The binder, an antibody Fv, covered one side of a PepSY domain-containing protein from Alphaproteobacteria: part of a helix, a short loop and neighbouring strands rich in charged side chains. All structures and binding effects here were computed, not measured, and may be mistaken.

Target: MTRILALALALALPATAFASSDDYGLTTERMTEIRTKLTAEGYEVRKIEMEDGMIEAYVLKDGQRLEIYLDAALNVVRTKVDD

Starting Fv, numbered sequentially along each chain: VH: EVKLEESGGGLVQPGGSMKLSCVASGFTFSLYLMNWVRQSPEKGLDWVAEIRTKVNNYVTHYAESVKGRFTISRDDSKNSVYLQMNNLRPEDTGIYYCTPENDGLDYWGQGTLVTVSA VL: DVVMTQTPLSLPVSLGDQASISCRSSQSLNDSFANKNRHWFLQKPGQSPKLLIYKISNRASGVPERFSGSGSGTDFTLKISRVEAEDLGVYFCSQLTWDSVTFGGGTKLEIK

Modelled complex:
Amino acid sequence: MTRILALALALALPATAFASSDDYGLTTERMTEIRTKLTAEGYEVRKIEMEDGMIEAYVLKDGQRLEIYLDAALNVVRTKVDD
Amino acid sequence: EVKLEESGGGLVQPGGSMKLSCVASGFTFSLYLMNWVRQSPEKGLDWVAEIRTKVNNYVTHYAESVKGRFTISRDDSKNSVYLQMNNLRPEDTGIYYCTPENDGLDYWGQGTLVTVSA
Amino acid sequence: DVVMTQTPLSLPVSLGDQASISCRSSQSLNDSFANKNRHWFLQKPGQSPKLLIYKISNRASGVPERFSGSGSGTDFTLKISRVEAEDLGVYFCSQLTWDSVTFGGGTKLEIK
Repeated sequence: MTRILALALALALPATAFASSDDYGLTTERMTEIRTKLTAEGYEVRKIEMEDGMIEAYVLKDGQRLEIYLDAALNVVRTKVDD
Repeated sequence: EVKLEESGGGLVQPGGSMKLSCVASGFTFSLYLMNWVRQSPEKGLDWVAEIRTKVNNYVTHYAESVKGRFTISRDDSKNSVYLQMNNLRPEDTGIYYCTPENDGLDYWGQGTLVTVSA
Repeated sequence: DVVMTQTPLSLPVSLGDQASISCRSSQSLNDSFANKNRHWFLQKPGQSPKLLIYKISNRASGVPERFSGSGSGTDFTLKISRVEAEDLGVYFCSQLTWDSVTFGGGTKLEIK
């Protein structure tokens, strides 16, 4: 019961069917959702892609370059320092 | 539908100044880094400048060839990015595009032509 | 100060030929962001550039399977297995770094 987000993702199931802007494996709506979440957490998002079934975000926070991997519920599953 | 509309180009003499504008729609503009990229027959595609988002304090970066002469800026309330160009040189001639980072590599406007010639 | 060297500058072909275009980055392999963010664009006459291949080998939406990308280290390559008329135009490689974008000089794919 970690998250109201898991329930929200079930309600947003059809959003993953929008392939009209499938650049980098994500819809425009999904990219906006991810960018909004990460921006609210203080990250500047450089790039978001699908990588090996996960959402991979290249972000900057406090001068630190990071790769953040998110699952479909937008939970952070891994963070790497990039460089 | 993502749209990018560049404007403000034209003919200008060397040493002159010009300000380009780009109005964006169809995406949440304030969440994206914005770039200016130019294209000429001699140089092909040539990155000019970037401006970061509010979270990164609107930090800017410039190609060495334009540093000190060009200034990129943005107004998130108007979904707009600008390029002030001073002390223009013939080698600045080209079609100028604005592009958002990530999705904007697929979304280019028609560009605005800048011609620097005597 | 990344330099992208793209070869050839002009590639005349007959329809149905295979085509191969190469790019080399002057930057070493230690930057994982730059190494992952190498792309190919196609610019058809009178149009703006469009993304063709992203992250070395991934085809953008709607790009036919005859286009493939590969590479490692400082080198990456675009191949077209059977050139069609709609493939003609200028191809650009690119590399994103954390604070800039660098493009190759372009390759004009044209009918000989």

Residues marked VH or VL belong to the binder, and the rest to the target.

The first step was VH Y32->F / VL S32->R / VL K55->Q. In CDR-H1, the tyrosine had hydrogen-bonded to and rested against R35. The CDR-L1 serine had hydrogen-bonded to E67 and D82, and the CDR-L2 lysine had paired with E49 and E51. The variant scored above the start and became the incumbent. In a shifted pose, the phenylalanine still lay against R35, the arginine formed salt bridges with E51, E56 and E67, and the glutamine hydrogen-bonded to E49. No edit could be credited alone.

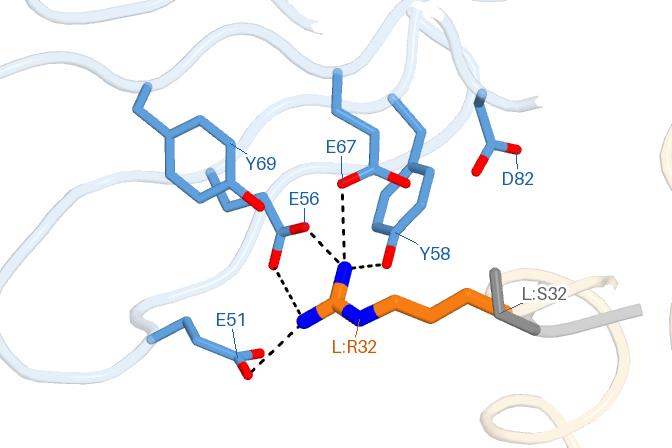
VL S32->R near E51, E56 and E67, with the old side chain gray, the new one orange and target residues blue. Throughout, dashed lines are the polar contacts of just the one model drawn; the description keeps to bonds found in a majority of the models.

VH L31->N / VH L33->W / VL Y54->R replaced CDR-H1 leucines touching T39 and E44, and a framework tyrosine against D23 and Y24. This was a far poorer predicted binder, and no reliable pose emerged to explain why.

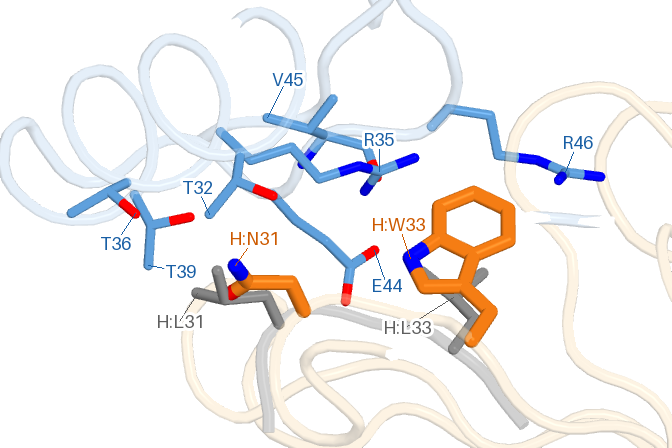
VH L31->N / VH L33->W beside R35, T39, E44 and R46.

Next, VH F29->L altered a CDR-H1 residue with no lasting target contact. It was predicted to boost binding and was kept. The leucine made no steady contact either, but the pose moved, suggesting an indirect effect through the loop's shape.

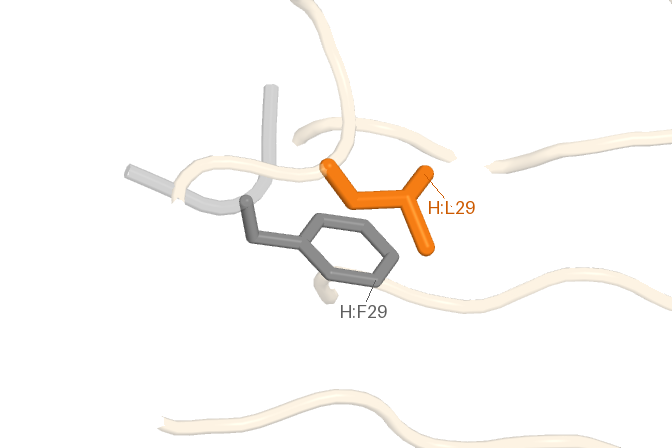
VH F29->L, with no target residue near enough to draw.

In VH V55->P / VL K36->R / VL T97->G, the CDR-H2 valine had covered G42, Y43 and E44, the CDR-L1 lysine had paired with E49, E51 and E56, and the CDR-L3 threonine had bonded to R46 through its backbone. Together the edits were predicted to stabilize the complex, and all were carried forward. The pose shifted, the proline reached T39 as well, the glycine retained the backbone bond, and the arginine only grazed K47. A rigid proline may have suited the target's loop, though it was not tested alone.

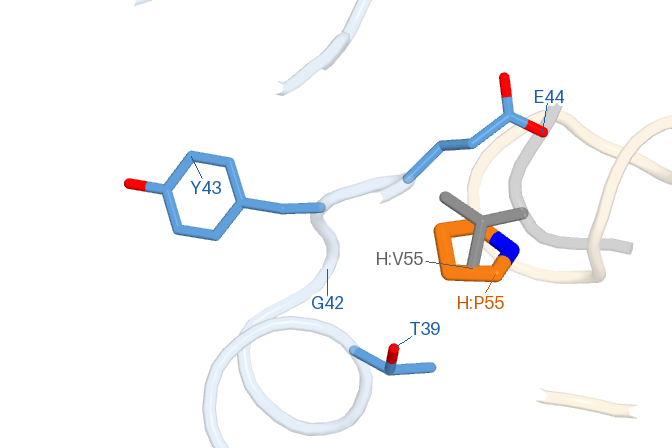
VH V55->P against T39, G42, Y43 and E44.

VH R52->G removed a CDR-H2 arginine that formed a salt bridge with E44 but sat near the like-charged R46. The resulting design, a better predicted binder, took over as incumbent. The glycine hardly reached E44, while VL W98 gained contact with L60. Relief from repulsion or crowding probably outweighed the lost bridge.

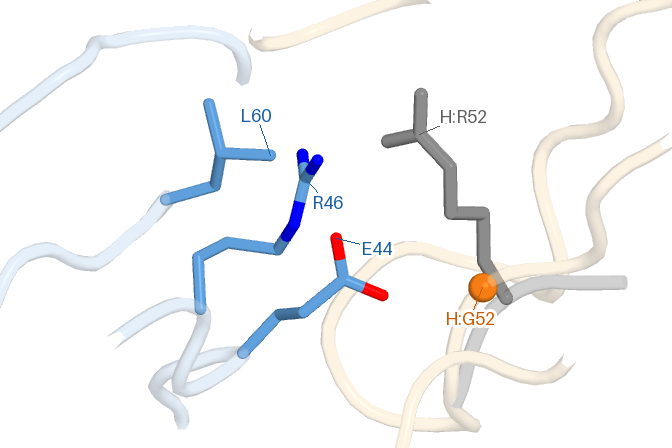
VH R52->G near E44, R46 and L60.

VH F32->I / VH G52->T / VL W98->Q changed the ring against R35, that glycine near E44, and a CDR-L3 tryptophan spanning R46, Y58, V59, L60 and R65. The combination scored far below the incumbent and could not be placed with confidence. Losing the broad tryptophan surface was a plausible but unproven cause.

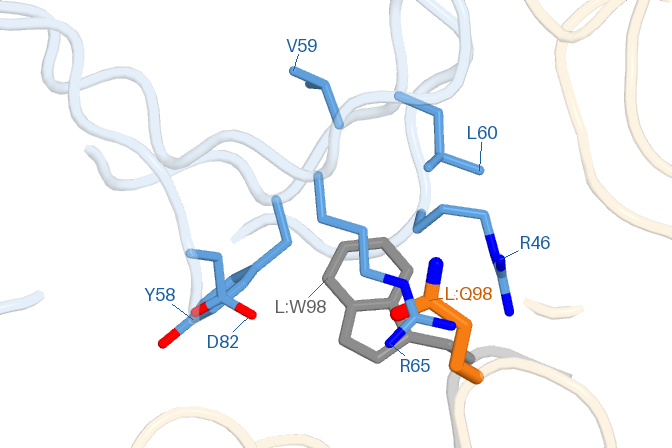
VL W98->Q amid R46, Y58, V59, L60 and R65.

Then came VL R32->Y / VL N37->S / VL G97->F. The arginine had engaged E56, E67 and Y58, the CDR-L1 asparagine K47, and the glycine R46. Binding was predicted to diminish. In the altered pose, the tyrosine hydrogen-bonded to E51, E56 and Y58, but the other new residues made no steady contact, and VL F33 let go of R46 and K47. A looser hold on that strand may have been the cost.

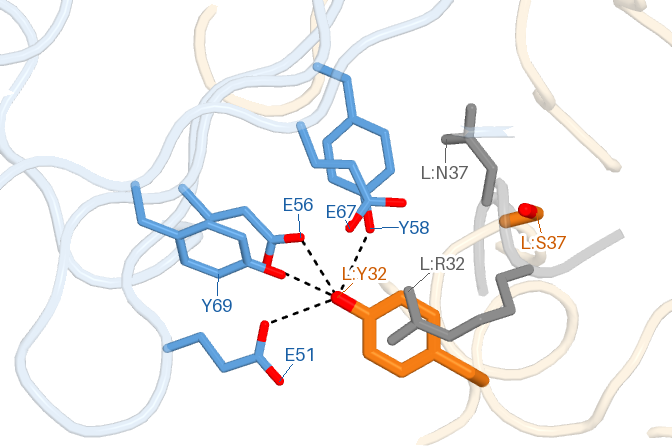
VL R32->Y / VL N37->S near E51, E56, Y58 and E67.

VH L31->S / VH P55->T / VH D103->P replaced the leucine on R35 and T39, the proline over T39, G42 and Y43, and a CDR-H3 aspartate skimming M31, K47 and I48. The step was predicted to destabilize the complex greatly. No trustworthy pose resulted, so lost nonpolar packing around T39 was only a guess at the cause.

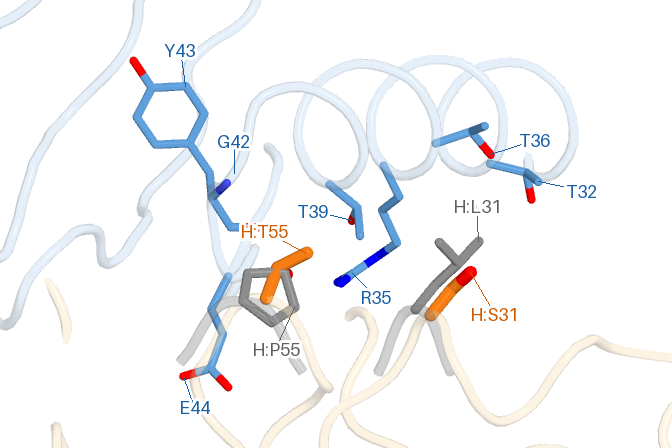
VH L31->S / VH P55->T around R35, T39, G42 and Y43.

VH L33->M exchanged the leucine lying against R46. It scored level with the incumbent and was not adopted. Methionine leaned on R46 too, so either nonpolar chain apparently served.

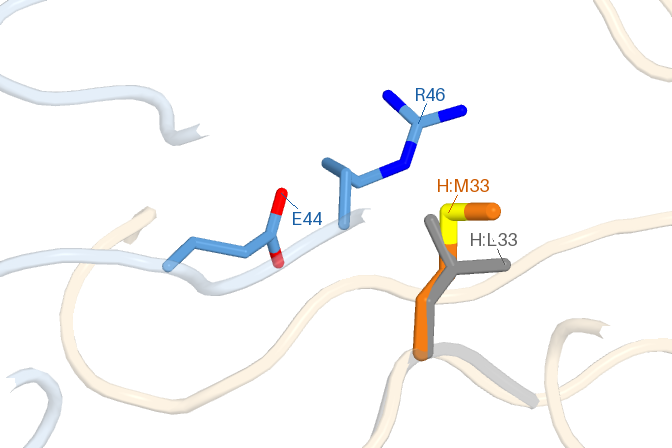
VH L33->M beside E44 and R46.

With VH N56->Y, a ring replaced a CDR-H2 asparagine that hydrogen-bonded to E44 and touched L60. This edit alone was predicted to diminish binding sharply. The tyrosine lay against E44, L60 and K61 and bonded to the G63 backbone, but the hydrogen bond to E44 was gone. The compact amide probably fitted that carboxylate better.

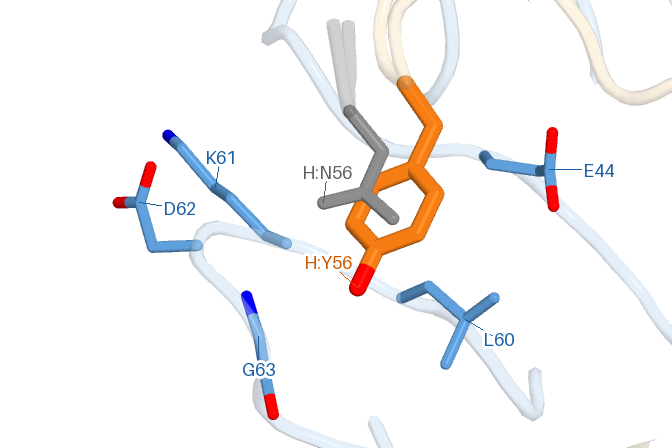
VH N56->Y near E44, L60, K61 and G63.

VL R32->H gave up the arginine that paired with E56 and E67 and bonded to Y58. Predicted binding was essentially unchanged, and the incumbent stayed. Histidine merely brushed Y58 and D82, hinting that those salt bridges were worth little.

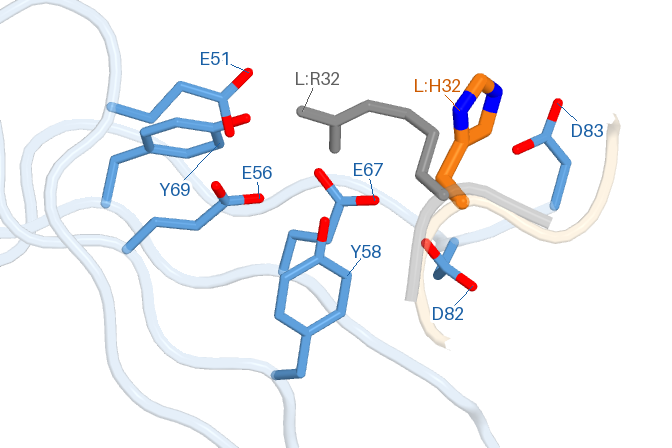
VL R32->H near E56, Y58, E67 and D82.

VL R32->K put another cation in place of that arginine beside E56 and E67. The variant scored about the same and was set aside. In a shifted pose, lysine paired with E51, E56 and E67. The cost of stripping water from charged groups may have offset their attraction.

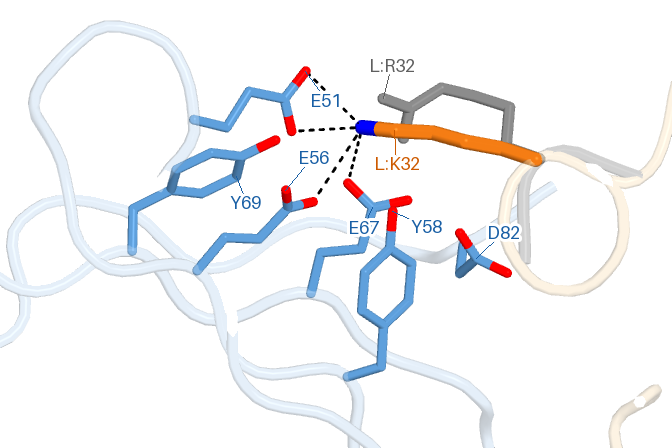
VL R32->K facing E51, E56 and E67.

VH L31->V / VH L33->Y / VH D103->Y altered the leucine on R35 and T39, the leucine on R46, and the aspartate at the interface's fringe. A much poorer predicted binder resulted. The tyrosines added hydrogen bonds, VH Y33 to E44 and VH Y103 to the backbone from L26 to T28. However, the valine lacked the backbone bond to R35, and VL D99 lost its salt bridge with R65. Those losses may have outweighed the gains.

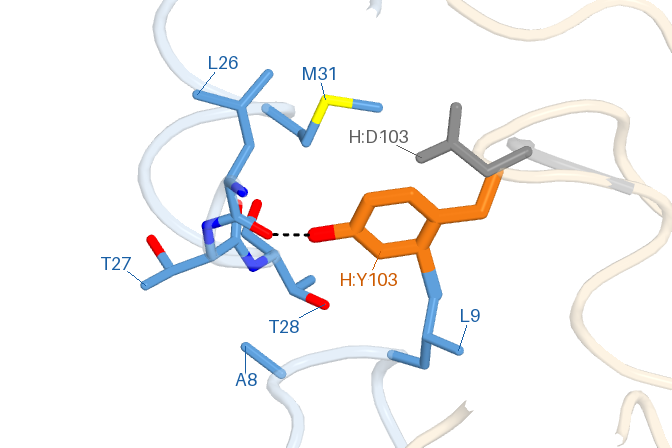
VH D103->Y beside L26, T27, T28 and M31.

The step VH L33->I / VH G52->F / VL R36->K changed the leucine on R46, the glycine near E44 and an arginine by now paired with E49. It scored far below the incumbent. The lysine regained E51 and E56, and the phenylalanine settled on E44 and L60, but the pose moved and VH N56 lost L60. Renewed bulk at VH 52 may have displaced its neighbour.

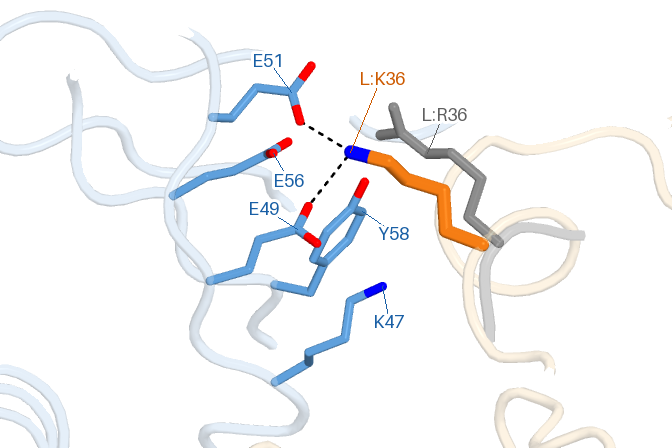
VL R36->K near E49, E51 and E56.

VH F32->N took away the ring resting on R35. The edit was predicted to destabilize the complex. Asparagine scarcely reached R35, suggesting that this arginine favored a broad aromatic face over a small polar group.

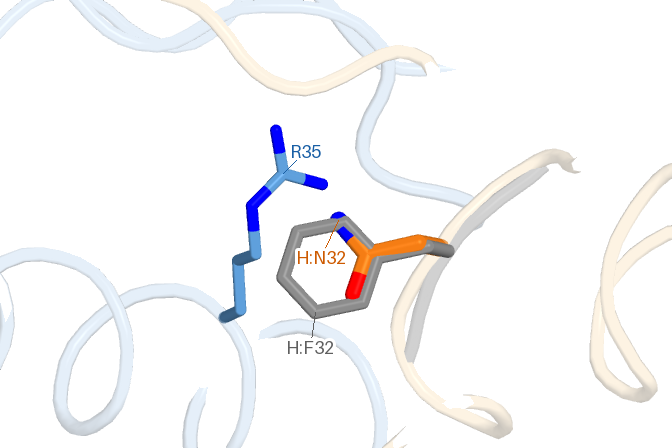
VH F32->N beside R35.

VL R32->S restored the starting residue in place of the arginine engaging E56, E67 and Y58. It was neither a better nor a poorer predicted binder, so the incumbent stood. Serine kept only the hydrogen bond to Y58, further evidence that charge here was dispensable.

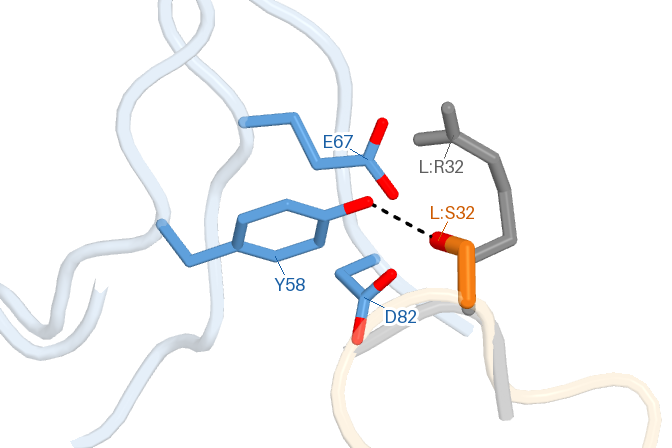
VL R32->S near Y58, E67 and D82.

VH F32->W / VH P55->W / VL R32->M replaced the ring on R35, the proline over the target's loop and the arginine by E56 and E67. Predicted binding diminished steeply. VH W32 reached M31 as well as R35, VH W55 lay on T39, G42 and E44, and the methionine found no steady partner. The pose shifted and VL F33 lost its backbone bond to K47. Since VL 32 had tolerated other residues, the bulky tryptophans were the likelier cause.

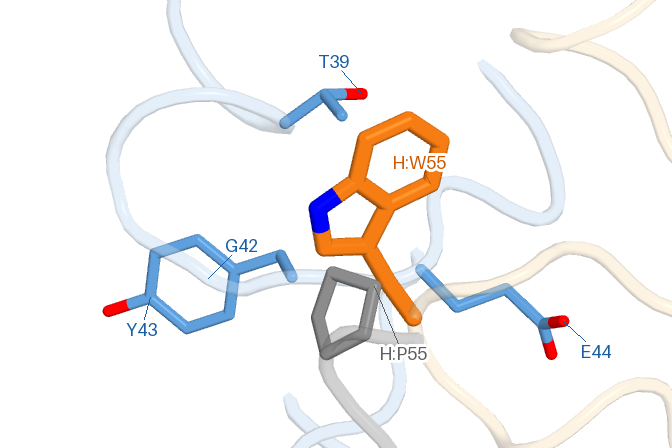
VH P55->W against T39, G42, Y43 and E44.

The best design carried VH F29->L / VH Y32->F / VH R52->G / VH V55->P / VL S32->R / VL K36->R / VL K55->Q / VL T97->G. It was a far better predicted binder than the start, with a confidently modelled interface.

Final Fv: VH: EVKLEESGGGLVQPGGSMKLSCVASGFTLSLFLMNWVRQSPEKGLDWVAEIGTKPNNYVTHYAESVKGRFTISRDDSKNSVYLQMNNLRPEDTGIYYCTPENDGLDYWGQGTLVTVSA VL: DVVMTQTPLSLPVSLGDQASISCRSSQSLNDRFANRNRHWFLQKPGQSPKLLIYQISNRASGVPERFSGSGSGTDFTLKISRVEAEDLGVYFCSQLGWDSVTFGGGTKLEIK

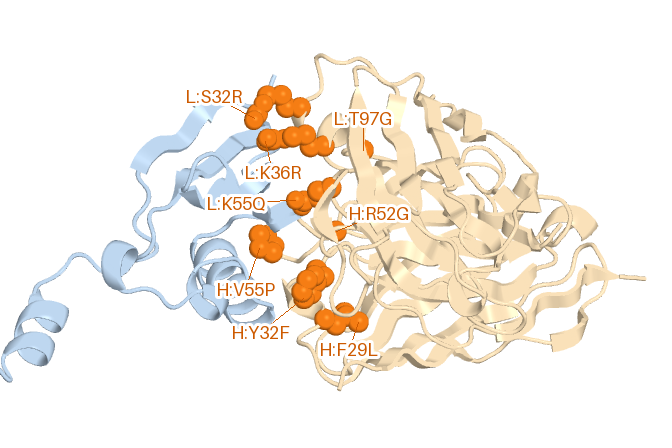
The final complex, with the target pale blue, the binder pale orange and side chains that differ from the start as orange spheres.

For this target, the predictions favor an aromatic ring on R35 at VH 32, a small amide bonding to E44 at VH 56, glycine over arginine at VH 52, and leucine over phenylalanine at VH 29. R46 was central to the modelled interface, held by a salt bridge from VH E101, leucine or methionine at VH 33, the aromatic VL F33 and VL W98, and backbone bonds from CDR-L3. Less certainly, because they were changed only in groups, the predictions favor leucine at VH 31 and proline at VH 55 around T39, and tryptophan at VL 98 across Y58 to L60. They argue against crowding CDR-H2 with large rings, trading packing on the helix for small polar groups, or chasing salt bridges from VL 32 to E56 and E67.